User: The target is the response regulator PleD, possibly a single domain of it: MTTKRILIIDDDDGVRDIIQISLEVAAGWEVITACCGTEGLQLAQSEQPDAILLDVMMPDMDGATTFKRLQANPATQQIPTILLTAKAKMSEKQQFIALGVTGVITKPFEAMDLVDQIRTLLRWTN

The starting minibinder is: SLEEYIRQFLELKKKAKDREAVLRLIRKFRKYAKKIMKTSSEEAKEEYIEHIEELLDEAREIAAQ

The two are predicted to dock like this:
Amino acid sequence: MTTKRILIIDDDDGVRDIIQISLEVAAGWEVITACCGTEGLQLAQSEQPDAILLDVMMPDMDGATTFKRLQANPATQQIPTILLTAKAKMSEKQQFIALGVTGVITKPFEAMDLVDQIRTLLRWTN
Amino acid sequence: SLEEYIRQFLELKKKAKDREAVLRLIRKFRKYAKKIMKTSSEEAKEEYIEHIEELLDEAREIAAQ
Repeated sequence: MTTKRILIIDDDDGVRDIIQISLEVAAGWEVITACCGTEGLQLAQSEQPDAILLDVMMPDMDGATTFKRLQANPATQQIPTILLTAKAKMSEKQQFIALGVTGVITKPFEAMDLVDQIRTLLRWTN
Repeated sequence: SLEEYIRQFLELKKKAKDREAVLRLIRKFRKYAKKIMKTSSEEAKEEYIEHIEELLDEAREIAAQ
């Protein structure tokens, strides 16, 4: 089966909802949502998504901390993670890549372009 | 198509002063879109599409304010 399952970790309800409907409509992907880093860690382990979209700026546990915990857990360390960040400077993007994230998508983004960007970053065909 | 509908909703959200109101309509749109994707009944799809077009008309009114 080629249907992908994506976990979105973002505390902004509006952003999370827009990403969800865009991926569902444009690609037919299944989308799992988490409103914070702690919930995201739990769902990444229990749901085993094909990829994670992870917002950097979250109030309790930020995206960098969340990613480090994903990497530290053998059950989730293999799941490719793409960061969503407003930080567009090349040095900041390179720092995230050095942490081991698979890719970075800069906010603001065009929601209907996300499928193609995700496929490119993860080297998925379809 | 559902893809064209969501494109229109997103464009109207960008134009609207009350973007949260358009977002609420997008959430309603998602509910109908998922029903369309799950059903084989052409009659049911036509009914859901009518609801989507009503939501889009509401979004246009909001964006025009």

Where do they meet?

Expert: The site is a largely helical stretch of the target from Asp13 to Ala26, together with Glu110 to Met112. Target Ile18, Ile21, Val25 and Met112 offer a hydrophobic surface, accompanied by the acidic Asp17, Glu24 and Glu110. The binder faces it with its first and second helices. Every structure and effect on binding described here is computed, not measured.

User: What does p.Lys34Leu do in the binder's second helix?

Expert: It is predicted to be beneficial. Lys34 forms a salt bridge with target Glu24, whereas leucine only grazes that residue. The contacts do not explain the gain, though leucine's strong helical preference may contribute. This mutant becomes the parent sequence, the basis for comparison until another improves on it.

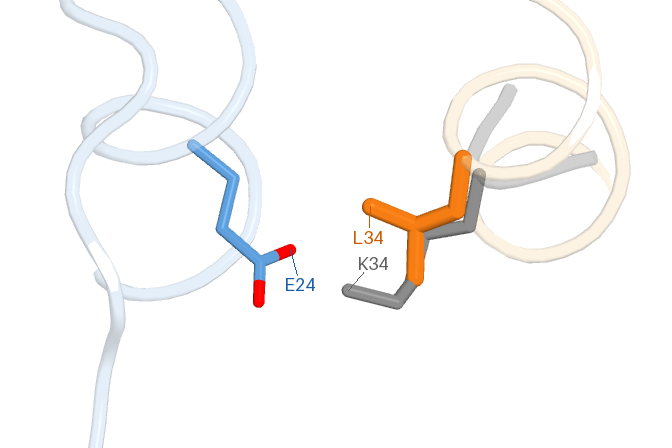
Binder p.Lys34Leu beside target Glu24, with the old side chain in gray, the new one in orange and the target in blue. Only one of the repeated predictions is pictured each time, with dashes for its possible hydrogen bonds; some don't hold up in repeat predictions, and the text doesn't count them.

User: And p.Leu23Tyr, in the same helix?

Expert: This mutation is predicted to be strongly deleterious. Leu23 rests against target Ile18, but with tyrosine the binder cannot be placed reliably. A large ring with a polar tip may fit poorly in that hydrophobic contact. The parent sequence keeps Leu23.

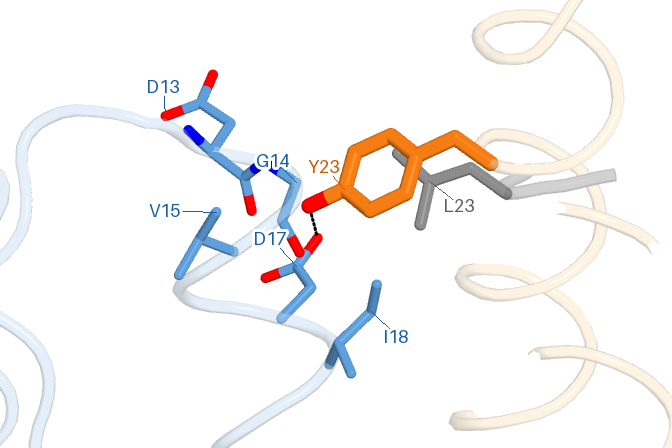
Binder p.Leu23Tyr with target Asp13, Gly14, Val15, Asp17 and Ile18.

User: How does p.Ile6Leu fare in the first helix?

Expert: The change is predicted to be beneficial. Ile6 touches target Ile21 and Met112, and leucine keeps both while also reaching target Ser22. Moving the branch farther from the backbone probably gives a better fit with the same hydrophobic bulk. Leu6 joins Leu34 in the parent sequence.

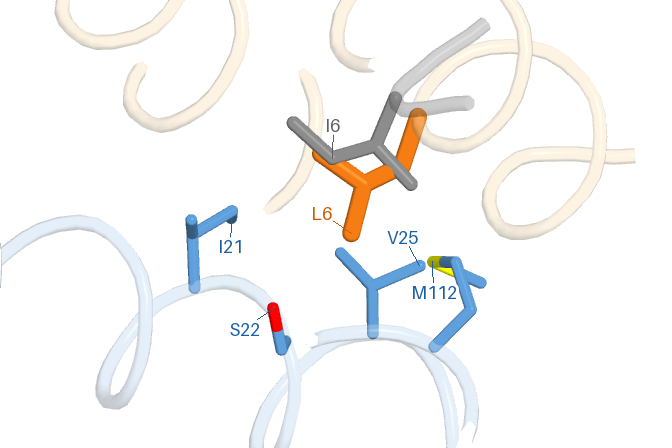
Binder p.Ile6Leu among target Ile21, Ser22, Val25 and Met112.

User: What about reversing a charge in that helix with p.Lys14Glu?

Expert: It is predicted to be neutral. The salt bridge from Lys14 to target Glu110 disappears, and glutamate finds no lasting partner on the target. That pair apparently adds little, perhaps because water competes for both charges. The mutation is not carried forward.

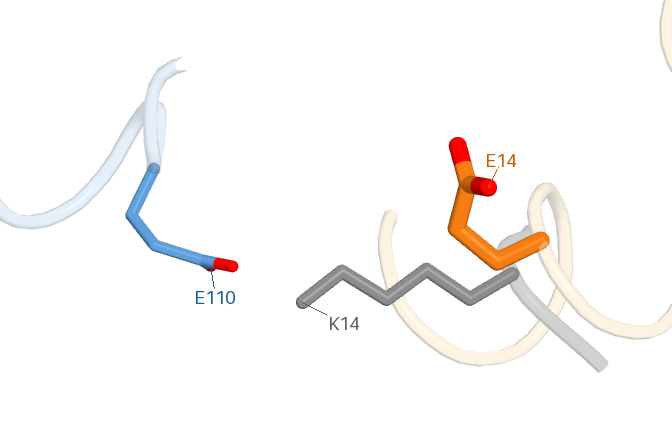
Binder p.Lys14Glu and target Glu110.

User: What happens with p.Arg30Tyr in the second helix?

Expert: A strongly deleterious effect is predicted. Arg30 lies along target Gln20 and Ile21 and pairs with target Glu24. The mutant binder sits differently, with tyrosine against target Ile21, Ser22, Val25 and Met112 and hydrogen-bonded to the backbone of target Ala111. These contacts apparently fail to compensate for the original arrangement, so Arg30 stays.

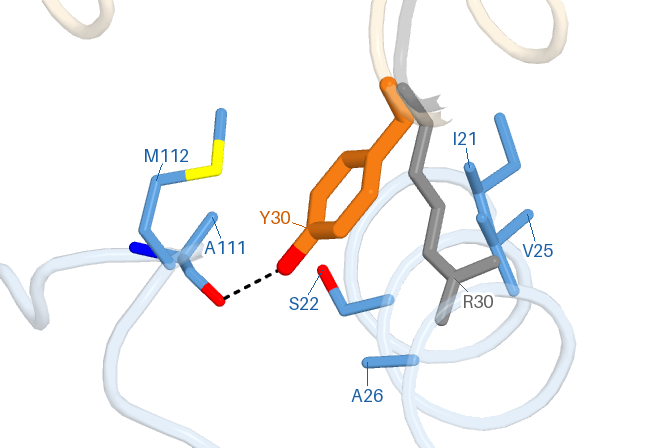
Binder p.Arg30Tyr, with the old binder laid onto the new pose, near target Ile21, Ser22, Val25, Ala26, Ala111 and Met112.

User: And p.Arg30Lys, which keeps the positive charge?

Expert: That too is predicted to be strongly deleterious. Lysine still touches target Ile21 and makes a hydrogen bond to target Gln20, but its salt bridge goes to target Asp17 instead of Glu24. Charge alone seems insufficient: arginine's reach and flat guanidinium group may be what allow it to pack while engaging target Glu24.

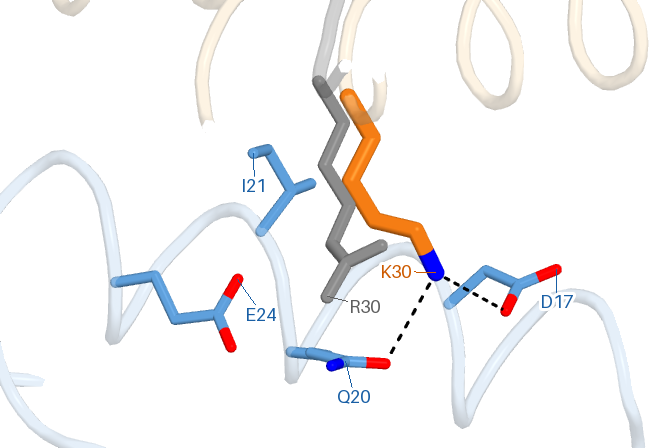
Binder p.Arg30Lys with target Asp17, Gln20, Ile21 and Glu24.

User: What does p.Arg30Asn give?

Expert: The prediction is again strongly deleterious, and no dependable binding arrangement emerges. Asparagine is short and uncharged, so it presumably replaces neither arginine's packing along target Gln20 and Ile21 nor its bridge to target Glu24. The parent sequence retains Arg30.

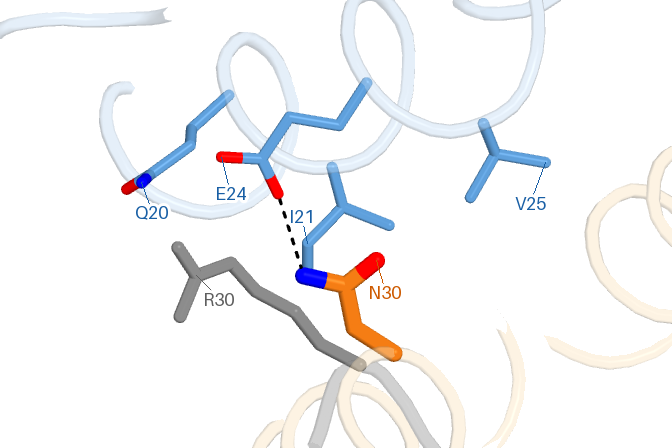
Binder p.Arg30Asn alongside target Gln20, Ile21, Glu24 and Val25.

User: Back at binder position 23, how about p.Leu23Phe?

Expert: It is predicted to be deleterious. In the current parent sequence, Leu23 meets target Gly14 and Ile18. Phenylalanine touches both and adds target Asp17, yet the wider contact brings no advantage. Together with the tyrosine mutant, this suggests that the close approach allowed by the target's glycine suits leucine better than a rigid ring. Leu23 remains.

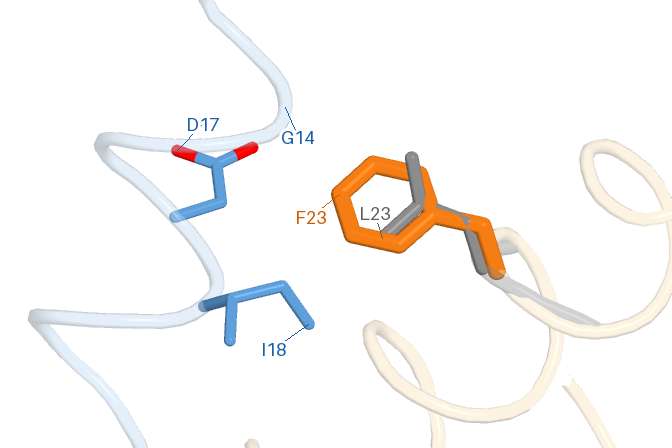
Binder p.Leu23Phe near target Gly14, Asp17 and Ile18.

User: What is the effect of p.Ala33Leu, farther along the second helix?

Expert: This mutation is predicted to be strongly deleterious. Ala33 only brushes target Val25, and with leucine the binder's placement becomes uncertain. There may be too little room for a larger side chain, so a light contact need not signal a cavity to fill. Alanine is kept.

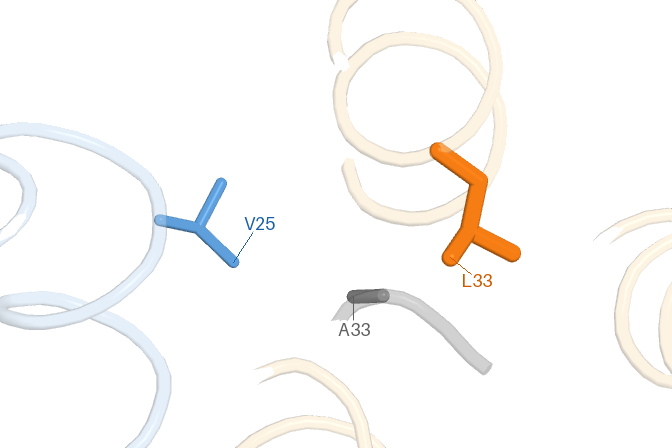
Binder p.Ala33Leu, with the mutant laid onto the earlier design's pose, beside target Val25.

User: And p.Phe29Tyr in that helix?

Expert: The added hydroxyl is predicted to be neutral. Either ring lies against target Ile21, which suggests that the ring supplies the contact and the hydroxyl is simply tolerated. The parent sequence keeps Phe29.

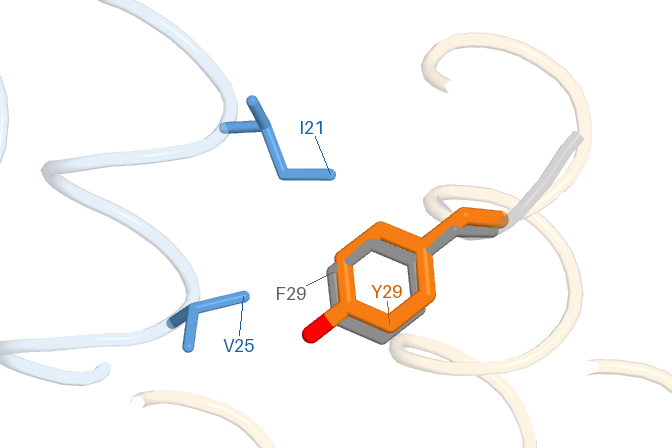
Binder p.Phe29Tyr with target Ile21 and Val25.

User: What about p.Arg27Glu, also in the second helix?

Expert: This reversal is predicted to be strongly deleterious. Arg27 makes a salt bridge with target Asp17, while the mutant has no trustworthy position on the target. Glutamate would bring a negative charge near that aspartate, making repulsion a plausible cause.

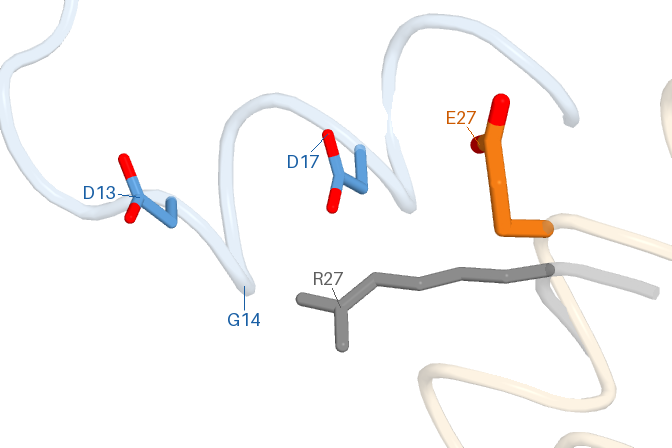
Binder p.Arg27Glu with target Asp13, Gly14 and Asp17.

User: How does p.Arg27Ala compare with the parent sequence?

Expert: It is predicted to be deleterious, though less so than glutamate. Alanine loses the bridge to target Asp17 and holds no persistent target contact. Binder Lys13 now touches target Ile18, without making up the difference. Since alanine introduces no repulsion, the bridge itself probably matters.

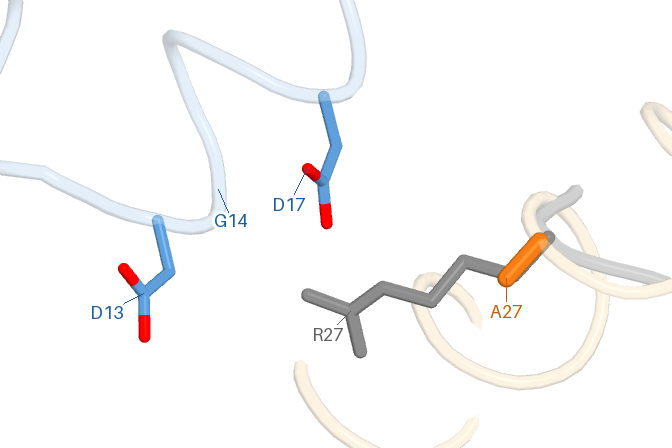
Binder p.Arg27Ala near target Asp13, Gly14 and Asp17.

User: What does the neighbouring mutation p.Ile26Ala do?

Expert: A deleterious effect is predicted. Ile26 sits against target Ile18, whereas alanine merely skims target Ile21. Shortening the side chain likely leaves the target's hydrophobic surface less well covered, and Ile26 is retained.

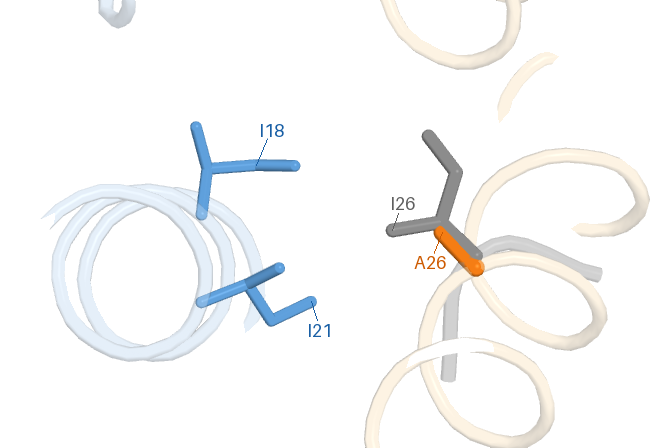
Binder p.Ile26Ala beside target Ile18 and Ile21.

User: And p.Leu2Ala, at the start of the first helix?

Expert: That one is predicted to be neutral. Leu2 hardly reaches target Val25, and alanine settles against it, while binder Arg30 loses its packing with target Gln20. These shifts may offset each other or simply matter little. The parent sequence is unchanged.

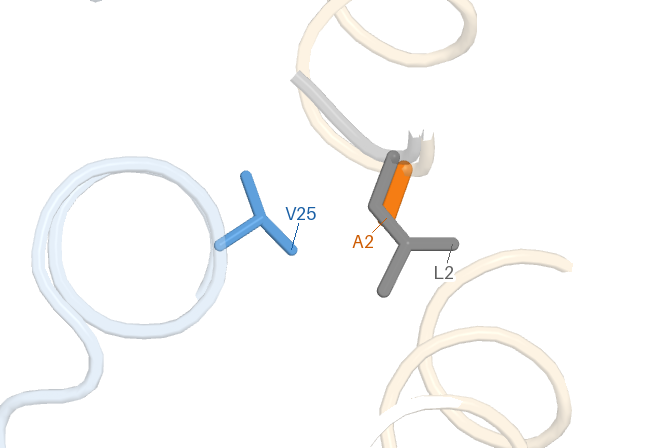
Binder p.Leu2Ala and target Val25.

User: How does p.Ile26Thr fare?

Expert: It is predicted to be strongly deleterious. Isoleucine's packing against target Ile18 gives way to faint contacts with target Asp17 and Ile18. Elsewhere, binder Glu3, Leu6 and Leu23 lose target Ala26, Ser22 and Ile18, respectively. Binder Leu2 gains target Val25 and binder Lys13 gains target Ile18, but binder Glu11 approaches the like charge of target Glu110. Threonine fares worse than alanine despite being branched like isoleucine, so a polar group here may add to the cost of lost bulk. Ile26 stays.

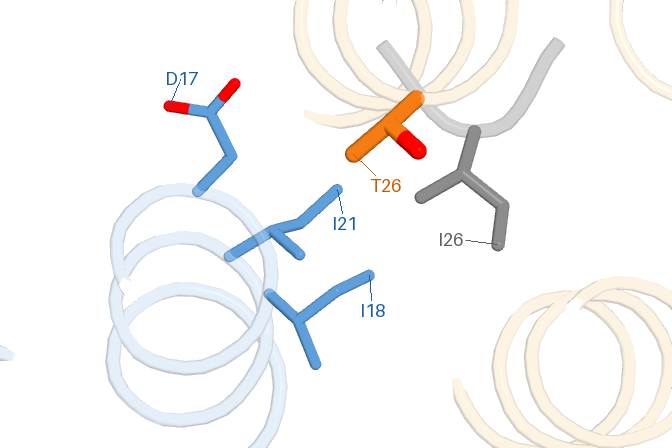
Binder p.Ile26Thr with target Asp17, Ile18 and Ile21.

User: What happens with p.Arg27Tyr?

Expert: The mutation is predicted to be strongly deleterious. Tyrosine leans on target Asp17 but cannot form a salt bridge, and binder Arg30 no longer lies against target Gln20. All three replacements remove the positive charge, and a bulky ring may disturb nearby packing as well. Arg27 is kept.

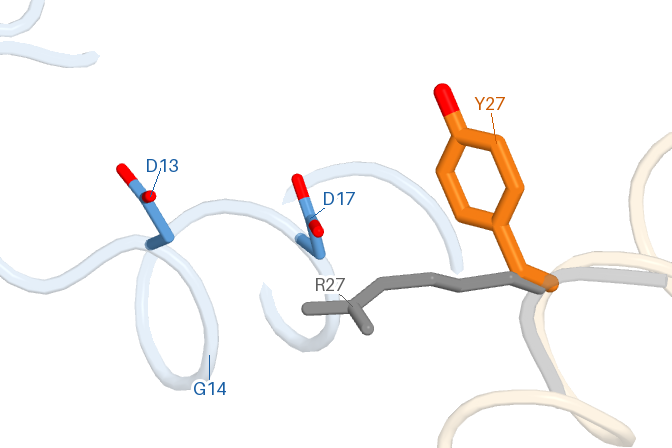
Binder p.Arg27Tyr alongside target Asp13, Gly14 and Asp17.

User: What about p.Arg7Met in the first helix?

Expert: It is predicted to be neutral. Arg7 touches target Met112, while methionine makes no consistent contact with the target. That interaction appears dispensable, and the mutation is not adopted.

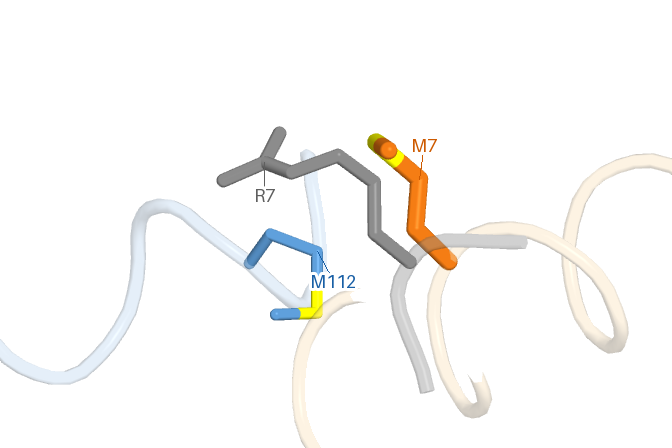
Binder p.Arg7Met and target Met112.

User: Which design comes out best overall?

Expert: The parent sequence carrying p.Ile6Leu and p.Lys34Leu is predicted to be far better than the start, and its interface is modelled with confidence.

Its sequence is: SLEEYLRQFLELKKKAKDREAVLRLIRKFRKYALKIMKTSSEEAKEEYIEHIEELLDEAREIAAQ

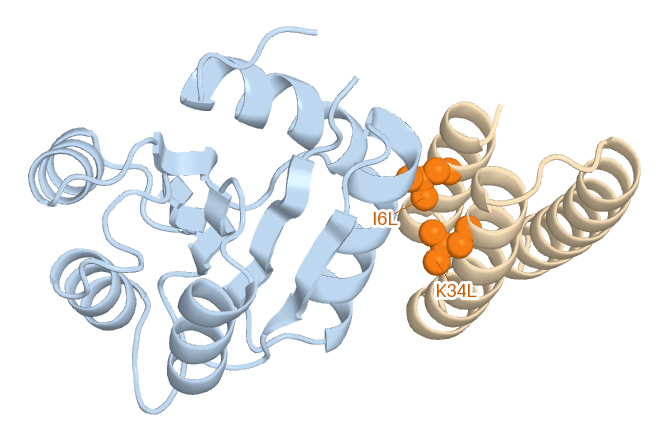
The whole final complex, with the target in pale blue, the binder in pale orange and the changed side chains, Leu6 and Leu34, as orange spheres.

User: So what does this target want from a binder?

Expert: The predictions favor aliphatic side chains fitted to the target's hydrophobic surface, supported by two arginines. Binder Leu6 covers target Ile21, Ser22 and Met112, binder Leu23 meets target Gly14 and Ile18, and binder Ile26 also rests on target Ile18. Binder Arg27 pairs with target Asp17, while binder Arg30 packs along the target helix and pairs with its Glu24, a role even lysine does not fill.

On the binder, leucine is favored over lysine at position 34, and position 29 accepts phenylalanine or tyrosine. Positions 2, 7 and 14 each tolerate the one replacement tried. Binder Glu3 and Leu10 also touch the target, but their preferences are untested.

The predictions argue against aromatic rings at binder position 23, small or polar residues at 26, leucine's extra bulk at 33, and replacing the arginine at either 27 or 30.